# Fitting a nanobody to a Microbacterium regulator

A glycine sits in a loop of the anaerobic benzoate catabolism transcriptional regulator from Microbacterium, with no side chain to cover its backbone. Together with nearby hydrophobic and charged residues, it forms the site this nanobody faces.

Target sequence, possibly a single domain: MVDTERSSALAHVIKTFRTEHVKMSRKELAKRSGVNESTIQKIEDGRSPNPGIFTIAAIAVELGLDVTDLLRRRTGPLRPQSLPRPAAPKSADDS

Starting nanobody: QVQLQESGGGLVQAGGSLRLSCAASGNTSSILSMGWYRQAPGKEREFVAAIFKDGRINYADSVKGRFTISRDNAKNTVYLQMNSLKPEDTAVYYCASNGYSYWGQGTQVTVSS

In silico complex, binder last:
Amino acid sequence: MVDTERSSALAHVIKTFRTEHVKMSRKELAKRSGVNESTIQKIEDGRSPNPGIFTIAAIAVELGLDVTDLLRRRTGPLRPQSLPRPAAPKSADDS
Amino acid sequence: QVQLQESGGGLVQAGGSLRLSCAASGNTSSILSMGWYRQAPGKEREFVAAIFKDGRINYADSVKGRFTISRDNAKNTVYLQMNSLKPEDTAVYYCASNGYSYWGQGTQVTVSS
């Protein structure tokens, strides 16, 4: 409940604004923002609840959203039992 | 920080027109988008129209062809021209900027049959 709610806040805002207010495909957002389409999908699906600042800023600019507001909607790491072990430092697209 | 103030609401007969204004003040250089939302009693707030810094405009299907959003950058003001109004358009209309980040206080629009 708590993790879903925190992830859904960021995920919900990005997906709703992209699909209903901007009416932009995920592919087009990827093209415009330089963020991989798969990364955008993970964020919108709640599977990437804490994207890096550069990923957030790139998406925010293209959707007309406030960067600071989106940064506040990120949640911390998921509970340890639900996270896979990191193998290497994340790239800007995976942040 | 951005402050938004709506004006132009009121009572109008069905088929009539109103023009809403949303004046922005504060850190207006940070505004990337401005939009209109509305909330009828007992209903969820719904999207009406948005205008983006790059000039893109989108409307909810229910208002296409009847409502027009526009912007005067010199005045930091966004307008919603509402034509062919229906009783179903009765709601409090809210202006928002940068998605859901900043909100005005709302202006009542009542369309009588």
């Amino acid at each position: 409940m708590v993790d879903t709610e925190r992830s859904s806040a960021l995920a919900h805002v990005i997906k709703t604004f992209r699909t209903e207010h901007v009416k932009m495909s995920r592919k087009e957002l990827a093209k415009r923002s330089g963020v991989n389409e798969s990364t955008i999908q993970k964020i919108e699906d709640g599977r990437s609840p804490n994207p890096g600042i550069f990923t957030i800023a790139a998406i925010a600019v293209e959707l007309g959203l406030d960067v600071t507001d989106l940064l506040r909607r990120r949640t911390g790491p998921l509970r340890p039992q639900s996270l896979p072990r990191p193998a290497a430092p994340k790239s800007a697209d995976d942040s | 920080q951005v402050q938004l103030q709506e004006s132009g609401g009121g009572l109008v007969q069905a088929g009539g027109s109103l023009r809403l204004s949303c004046a922005a003040s504060g850190n207006t250089s940070s505004i990337l988008s401005m939009g209109w939302y509305r909330q009828a009693p007992g209903k969820e707030r719904e999207f009406v129209a948005a205008i983006f810094k790059d000039g893109r405009i989108n409307y909810a299907d229910s208002v296409k062809g009847r409502f027009t959003i526009s912007r005067d950058n010199a005045k930091n003001t966004v307008y919603l021209q509402m034509n062919s109004l229906k009783p179903e358009d009765t709601a409090v209309y809210y202006c928002a900027s940068n998605g859901y980040s900043y909100w005005g206080q709302g202006t009542q629009v009542t369309v009588s049959s």

Numbering runs sequentially along each chain, without an antibody scheme. Every replacement is made in the nanobody, on the running best. All structures and effects on binding are computed predictions, and none has been measured.

## Trial 1: R56S

R56, in CDR2, hydrogen-bonds to the backbone of the target's E62, close to the like-charged R32. The R56S variant's predicted affinity decreases, and the starting design stays. No reliable pose emerges. Serine is probably too short to reach E62, a loss that may outweigh any relief from repulsion.

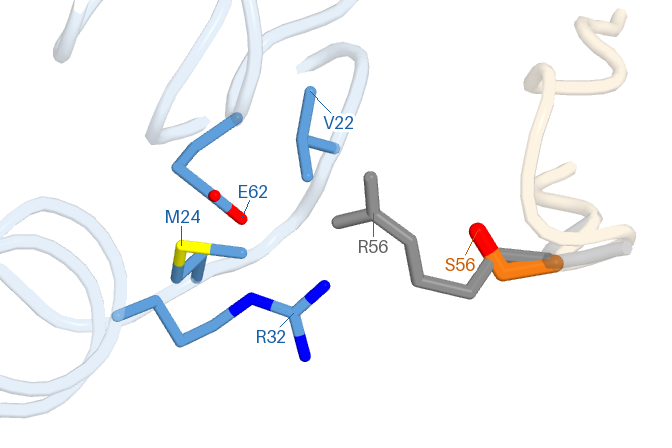
R56S overlaid on the earlier pose near target R32 and E62, with the old side chain gray, the new one orange and target residues blue. Throughout, dashed lines are the polar contacts of just the one model drawn; the discussion ignores those that don't recur across predictions.

## Trial 2: S101R

S101, in CDR3, rests against the target's D66. With S101R applied, binding is predicted to improve, and this becomes the running best. Arginine forms a salt bridge with D66 and packs against D69. Matching this acidic patch seems worth both the nearness of the target's R72 and a lost contact between nanobody F52 and target F17.

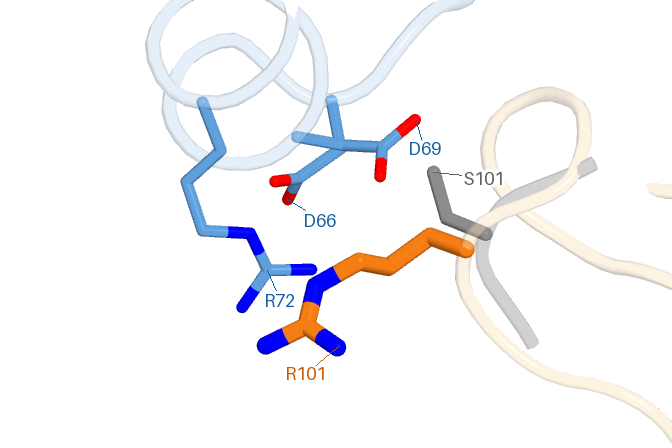
S101R with target D66, D69 and R72.

## Trial 3: R101T

R101T exchanges that arginine, which touches the target's D66 and D69, for threonine. The model suggests lower affinity than before, so arginine stays. The pose shifts and threonine touches only D66. Like serine, it is short and neutral, pointing to charge and reach as arginine's likely advantages.

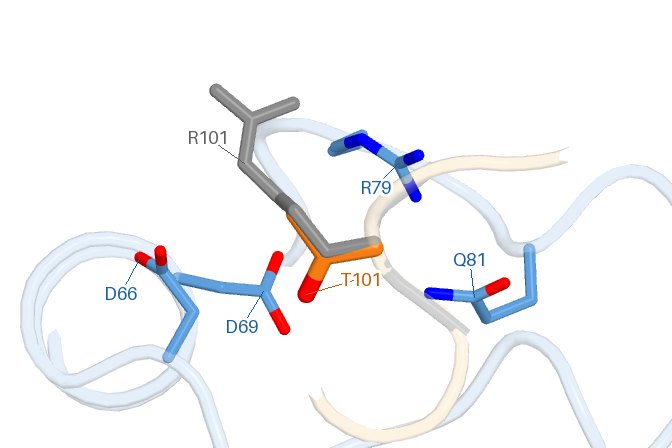
R101T in the new pose, with the old binder overlaid, near target D66 and D69.

## Trial 4: L32Y and N58L

L32, in CDR1, lies against the target's G64, while N58, in CDR2, hydrogen-bonds to the backbone of target H21 and V22. Against the running best, the pair is predicted to be far weaker and is dropped. The model cannot place it confidently. Tyrosine may crowd the loop, and leucine's side chain cannot hydrogen-bond, but their effects are inseparable here.

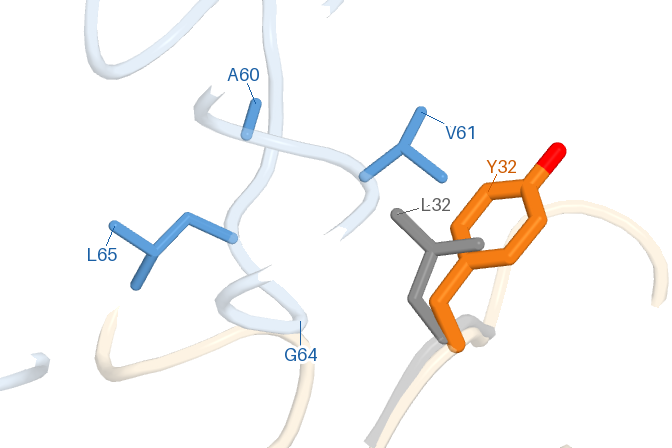
L32Y overlaid on the earlier pose, beside target G64 and L65.

## Trial 5: Y100F and R101M

In CDR3, Y100 nestles against the target's V13, F17 and H21, and R101 pairs with its D66. This variant's predicted affinity falls sharply, and neither replacement is kept. There is no dependable pose. Losing the positive charge would fit trial 3, though the missing tyrosine hydroxyl could also matter.

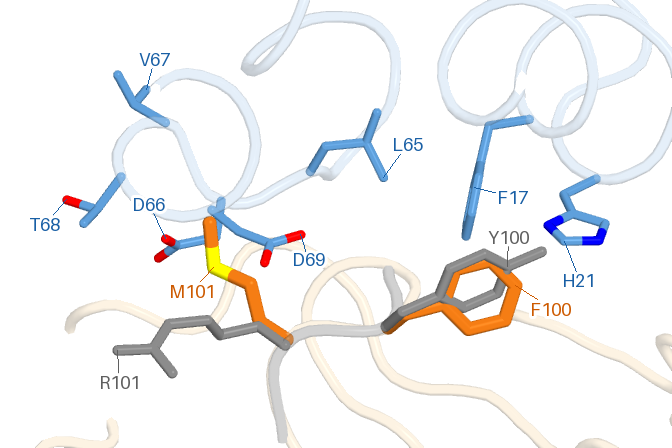
Y100F and R101M overlaid on the earlier pose, near target F17, H21, D66 and D69.

## Trial 6: F52L and N58G

F52, in CDR2, contacts the target's V22, L63 and G64, and N58 bonds to the backbone of its H21 and V22. With both replacements applied, modelled binding is enhanced, giving a new running best. The pose shifts: leucine keeps V22 and L63, while glycine only grazes H21. Smaller residues may let CDR2 settle more comfortably, though neither can be credited alone.

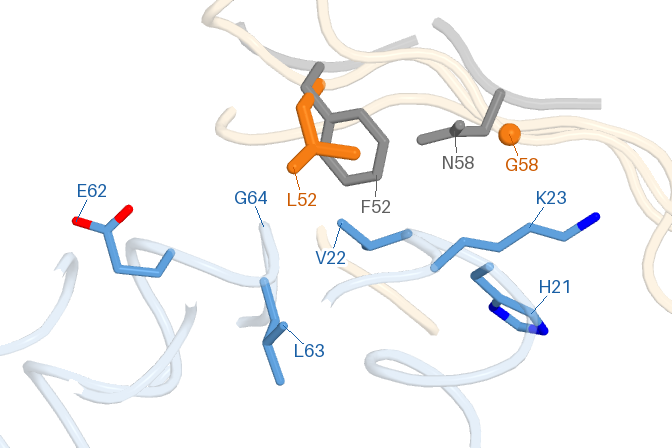
F52L and N58G with target H21, V22, L63 and G64.

## Trial 7: G58S and Y59F

G58 hardly meets the target's H21, and its CDR2 neighbor Y59 only brushes target E20 and K23. The model suggests these replacements leave affinity about where it was, so the running best stands. In a shifted pose, serine bonds to H21's backbone and touches V22, while the backbone of F59 bonds to K23. These added contacts bring no evident gain.

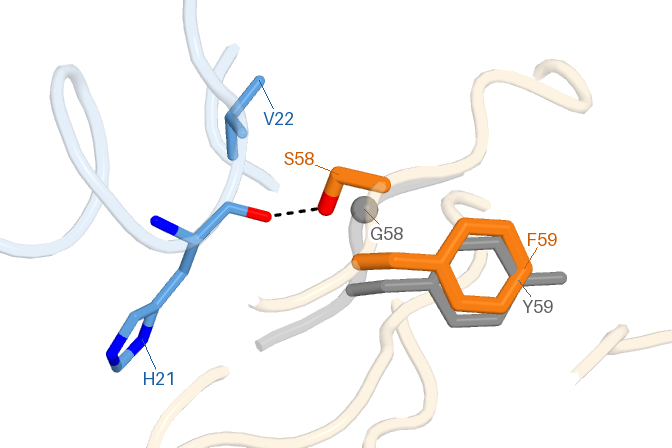
G58S and Y59F with target H21 and V22.

## Trial 8: L32M and S33G

In CDR1, L32 and S33 both press on the target's G64, and S33 hydrogen-bonds to its backbone. The computed verdict against the running best is much weaker binding, so both are discarded. The complex has no trustworthy pose. Glycine removes a hydroxyl and could loosen the loop, but methionine may share the blame.

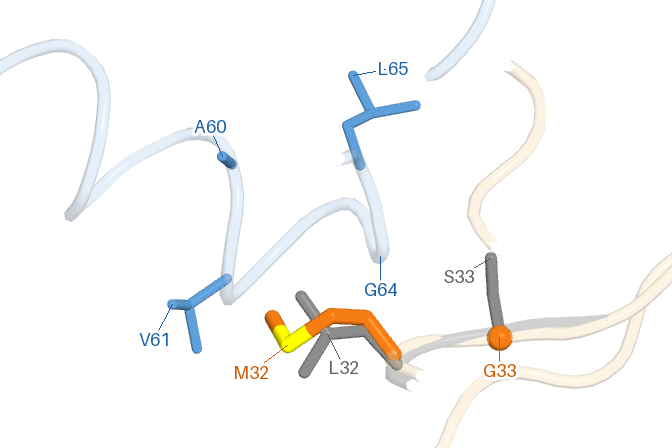
L32M and S33G overlaid on the earlier pose, beside target G64 and L65.

## Trial 9: Y100N

Y100 now packs against the target's V13 and F17. The Y100N variant's predicted affinity drops steeply, and tyrosine stays. The model finds no convincing placement. A small polar amide is probably a poor substitute for a broad ring on this hydrophobic patch.

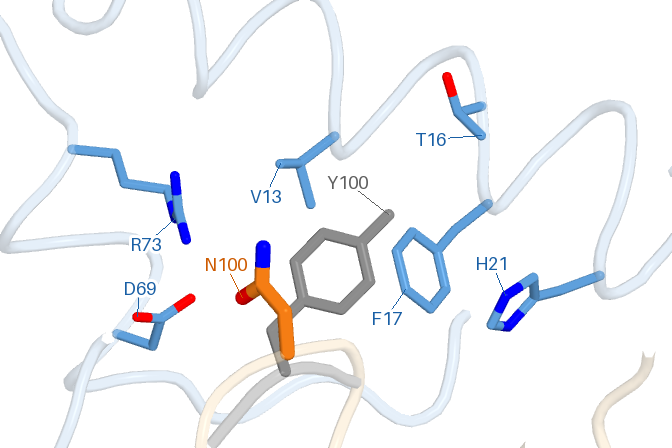
Y100N near target V13, F17 and H21.

## Trial 10: T28V and L32T

In CDR1, T28 has no lasting contact with the target, while L32 leans on its G64. With both replacements applied, binding is expected to strengthen, and the pair joins the running best.

V28 likewise makes no steady contact, but T32 hydrogen-bonds to the backbone of G64 and L65. Elsewhere, nanobody L52 reaches G64 and R56 gains a salt bridge with target E62, although nanobody D54 nears that same acid and N98 loses its backbone bond to target D66. Threonine's hydroxyl plausibly suits the exposed loop, but a contribution from V28 cannot be excluded.

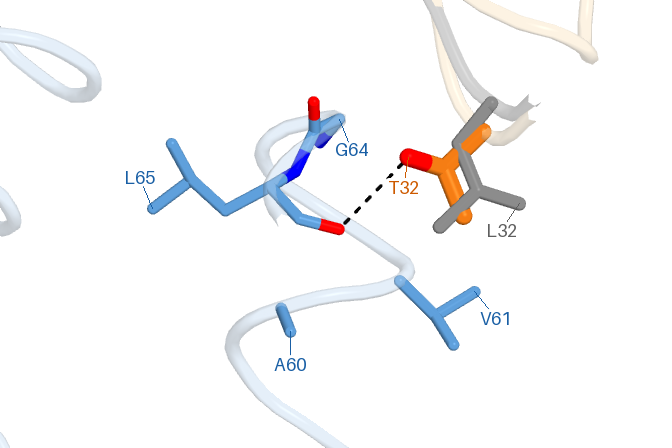
L32T with target G64 and L65.

## Trial 11: N98K and Y102I

N98, in CDR3, still packs against and hydrogen-bonds to the target's D66, which nanobody Y102 only skims. The model suggests far lower affinity than before, and the pair is set aside. No pose is credible. Lysine might seem suited to an aspartate, but it may be too long here, or isoleucine may disturb CDR3.

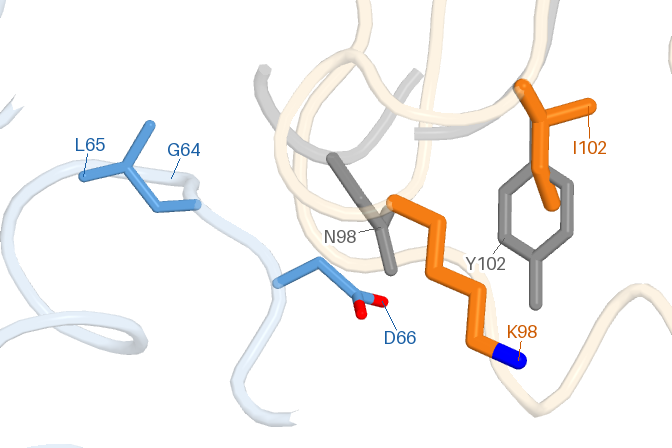
N98K and Y102I overlaid on the earlier pose, near target L65 and D66.

## Trial 12: G58Q and R101H

G58 makes glancing contact with the target's H21, and R101 holds the salt bridge to its D66. Compared with the running best, the pair is modelled as far weaker and is not kept. Its placement is uncertain. Histidine, shorter and mostly neutral, would probably lose the bridge, while glutamine adds bulk to CDR2.

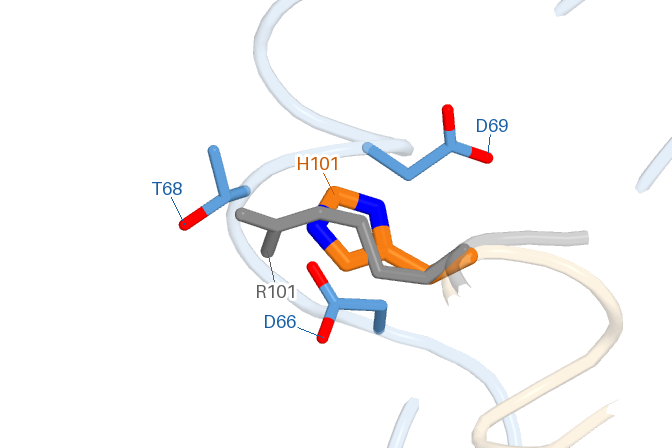
R101H overlaid on the earlier pose, near target D66, T68 and D69.

## Trial 13: S33Y

S33 sits against the target's G64 and bonds to its backbone. The S33Y variant's computed affinity decreases greatly, so serine remains. No reliable pose is found. A tyrosine ring probably cannot fit where serine's small hydroxyl approaches the backbone so closely.

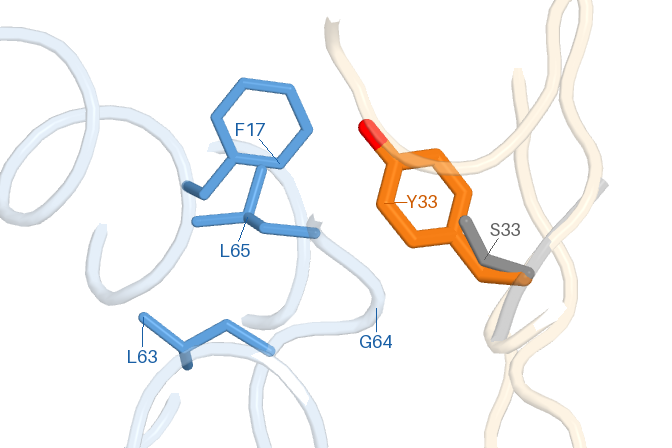
S33Y overlaid on the earlier pose, near target L63, G64 and L65.

## Trial 14: Y100P and R101I

Y100 covers the target's V13 and F17, and R101 pairs with its D66. With both replaced, predicted binding is greatly reduced, and the running best is unchanged. The model settles on no clear pose. Ring and charge disappear together, and proline constrains the backbone, so several causes are plausible.

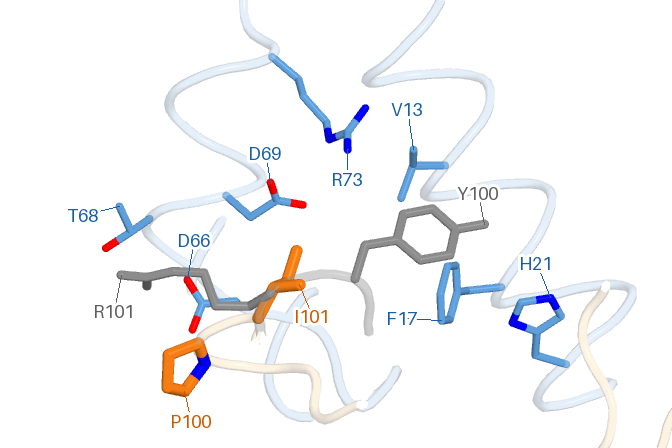
Y100P and R101I overlaid on the earlier pose, near target V13, F17 and D66.

## Trial 15: G58R and Y100S

G58 scarcely reaches the target's H21, while Y100 lies on its V13 and F17. The model puts affinity far below the running best, and the pair is dropped. The pose is unresolved. Losing the ring could suffice, as trial 9 suggests, though arginine may also crowd CDR2.

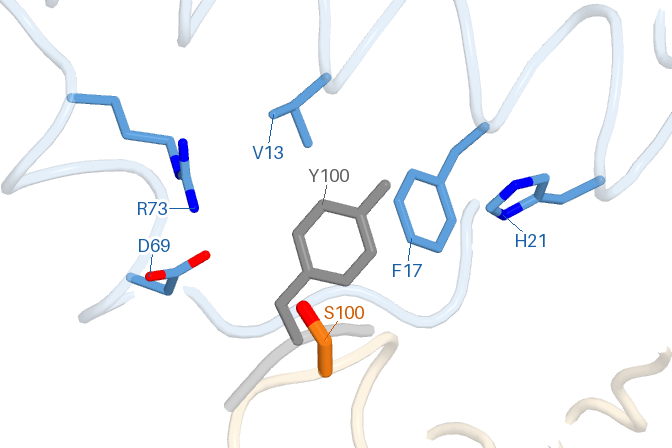
Y100S overlaid on the earlier pose, near target V13, F17 and H21.

## Trial 16: Y59F

In the running best, Y59 hydrogen-bonds through its backbone to the target's K23. Y59F is predicted to bind about equally well, and tyrosine is retained. Phenylalanine makes the same backbone bond, which likely explains why the hydroxyl matters little.

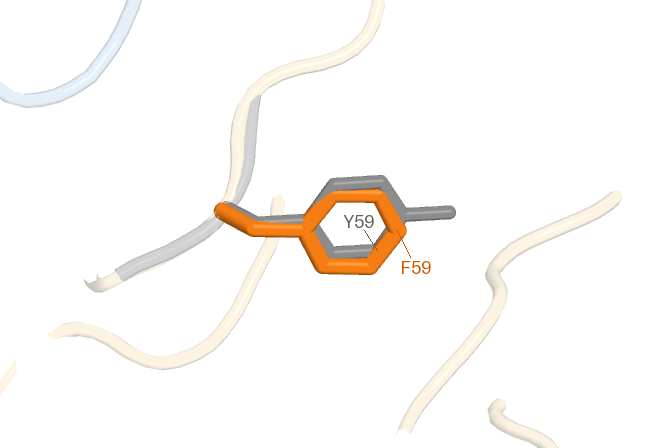
Y59F in the new pose, with the old binder overlaid and no target residue close enough to draw.

## Trial 17: S33K and R101H

S33 bonds to the backbone of the target's G64, and R101 bridges to its D66. This variant's predicted affinity is much lower, and neither replacement is carried forward. No dependable pose results. Lysine may be too large for serine's place and histidine too weakly charged, and either could be responsible.

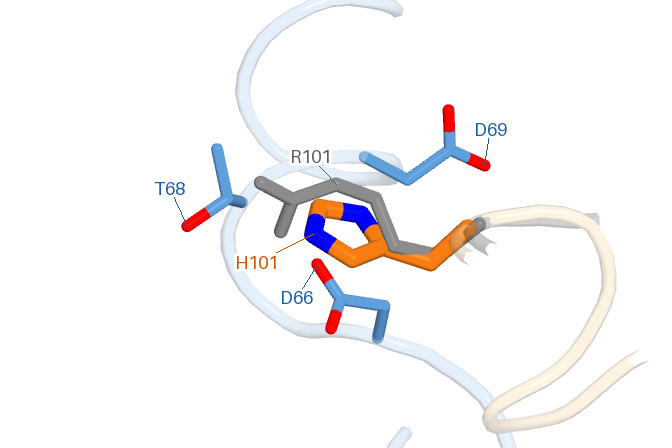
R101H overlaid on the earlier pose, beside target D66 and D69.

## Trial 18: G99N

G99, in CDR3, makes a backbone-to-backbone hydrogen bond with the target's G64. With G99N applied, modelled binding is sharply reduced, so glycine stays. The model cannot place the variant with confidence. An added side chain may keep the backbones apart or disfavor the loop's shape.

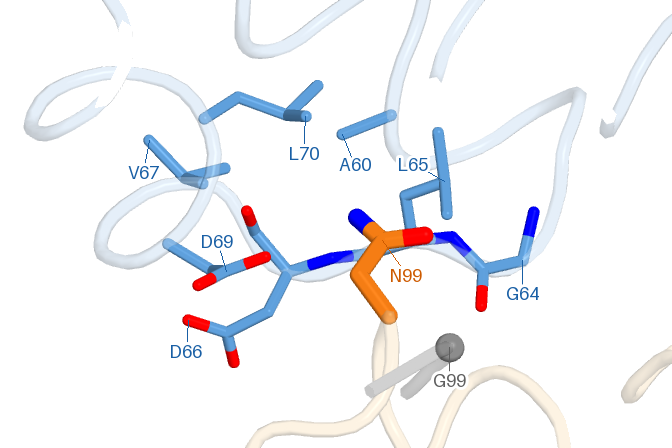
G99N overlaid on the earlier pose, near target G64, L65 and D66.

## What this target wants

The best design comes from trial 10 and carries T28V, L32T, F52L, N58G and S101R. It is predicted to bind far better than the start, with moderate confidence in its interface.

Final nanobody: QVQLQESGGGLVQAGGSLRLSCAASGNVSSITSMGWYRQAPGKEREFVAAILKDGRIGYADSVKGRFTISRDNAKNTVYLQMNSLKPEDTAVYYCASNGYRYWGQGTQVTVSS

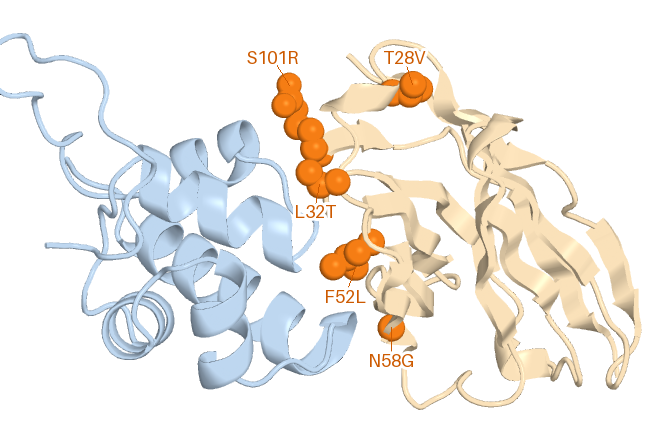
The final complex, with the target pale blue, the nanobody pale orange and side chains that differ from the start as orange spheres.

The predictions favor small residues around the target's G64: hydroxyl-bearing T32 and S33, and G99 for a close backbone approach. Beside them, they favor nanobody Y100 on the hydrophobic V13 and F17, and R101 on the acidic D66, which nanobody N98 also holds.

In CDR2, they favor R56 reaching the target's E62, and L52 on its V22 and L63, accompanied by a small residue at 58. Position 59 accepts either tyrosine or phenylalanine. Nanobody Y37 and F47 against target H21, and salt bridges from D54 to target R32 and D61 to target K23, complete the modelled interface but are untested.

The predictions argue against bulk at 33 or 99, a small polar residue at 100, and short neutral replacements for the arginines at 56 and 101.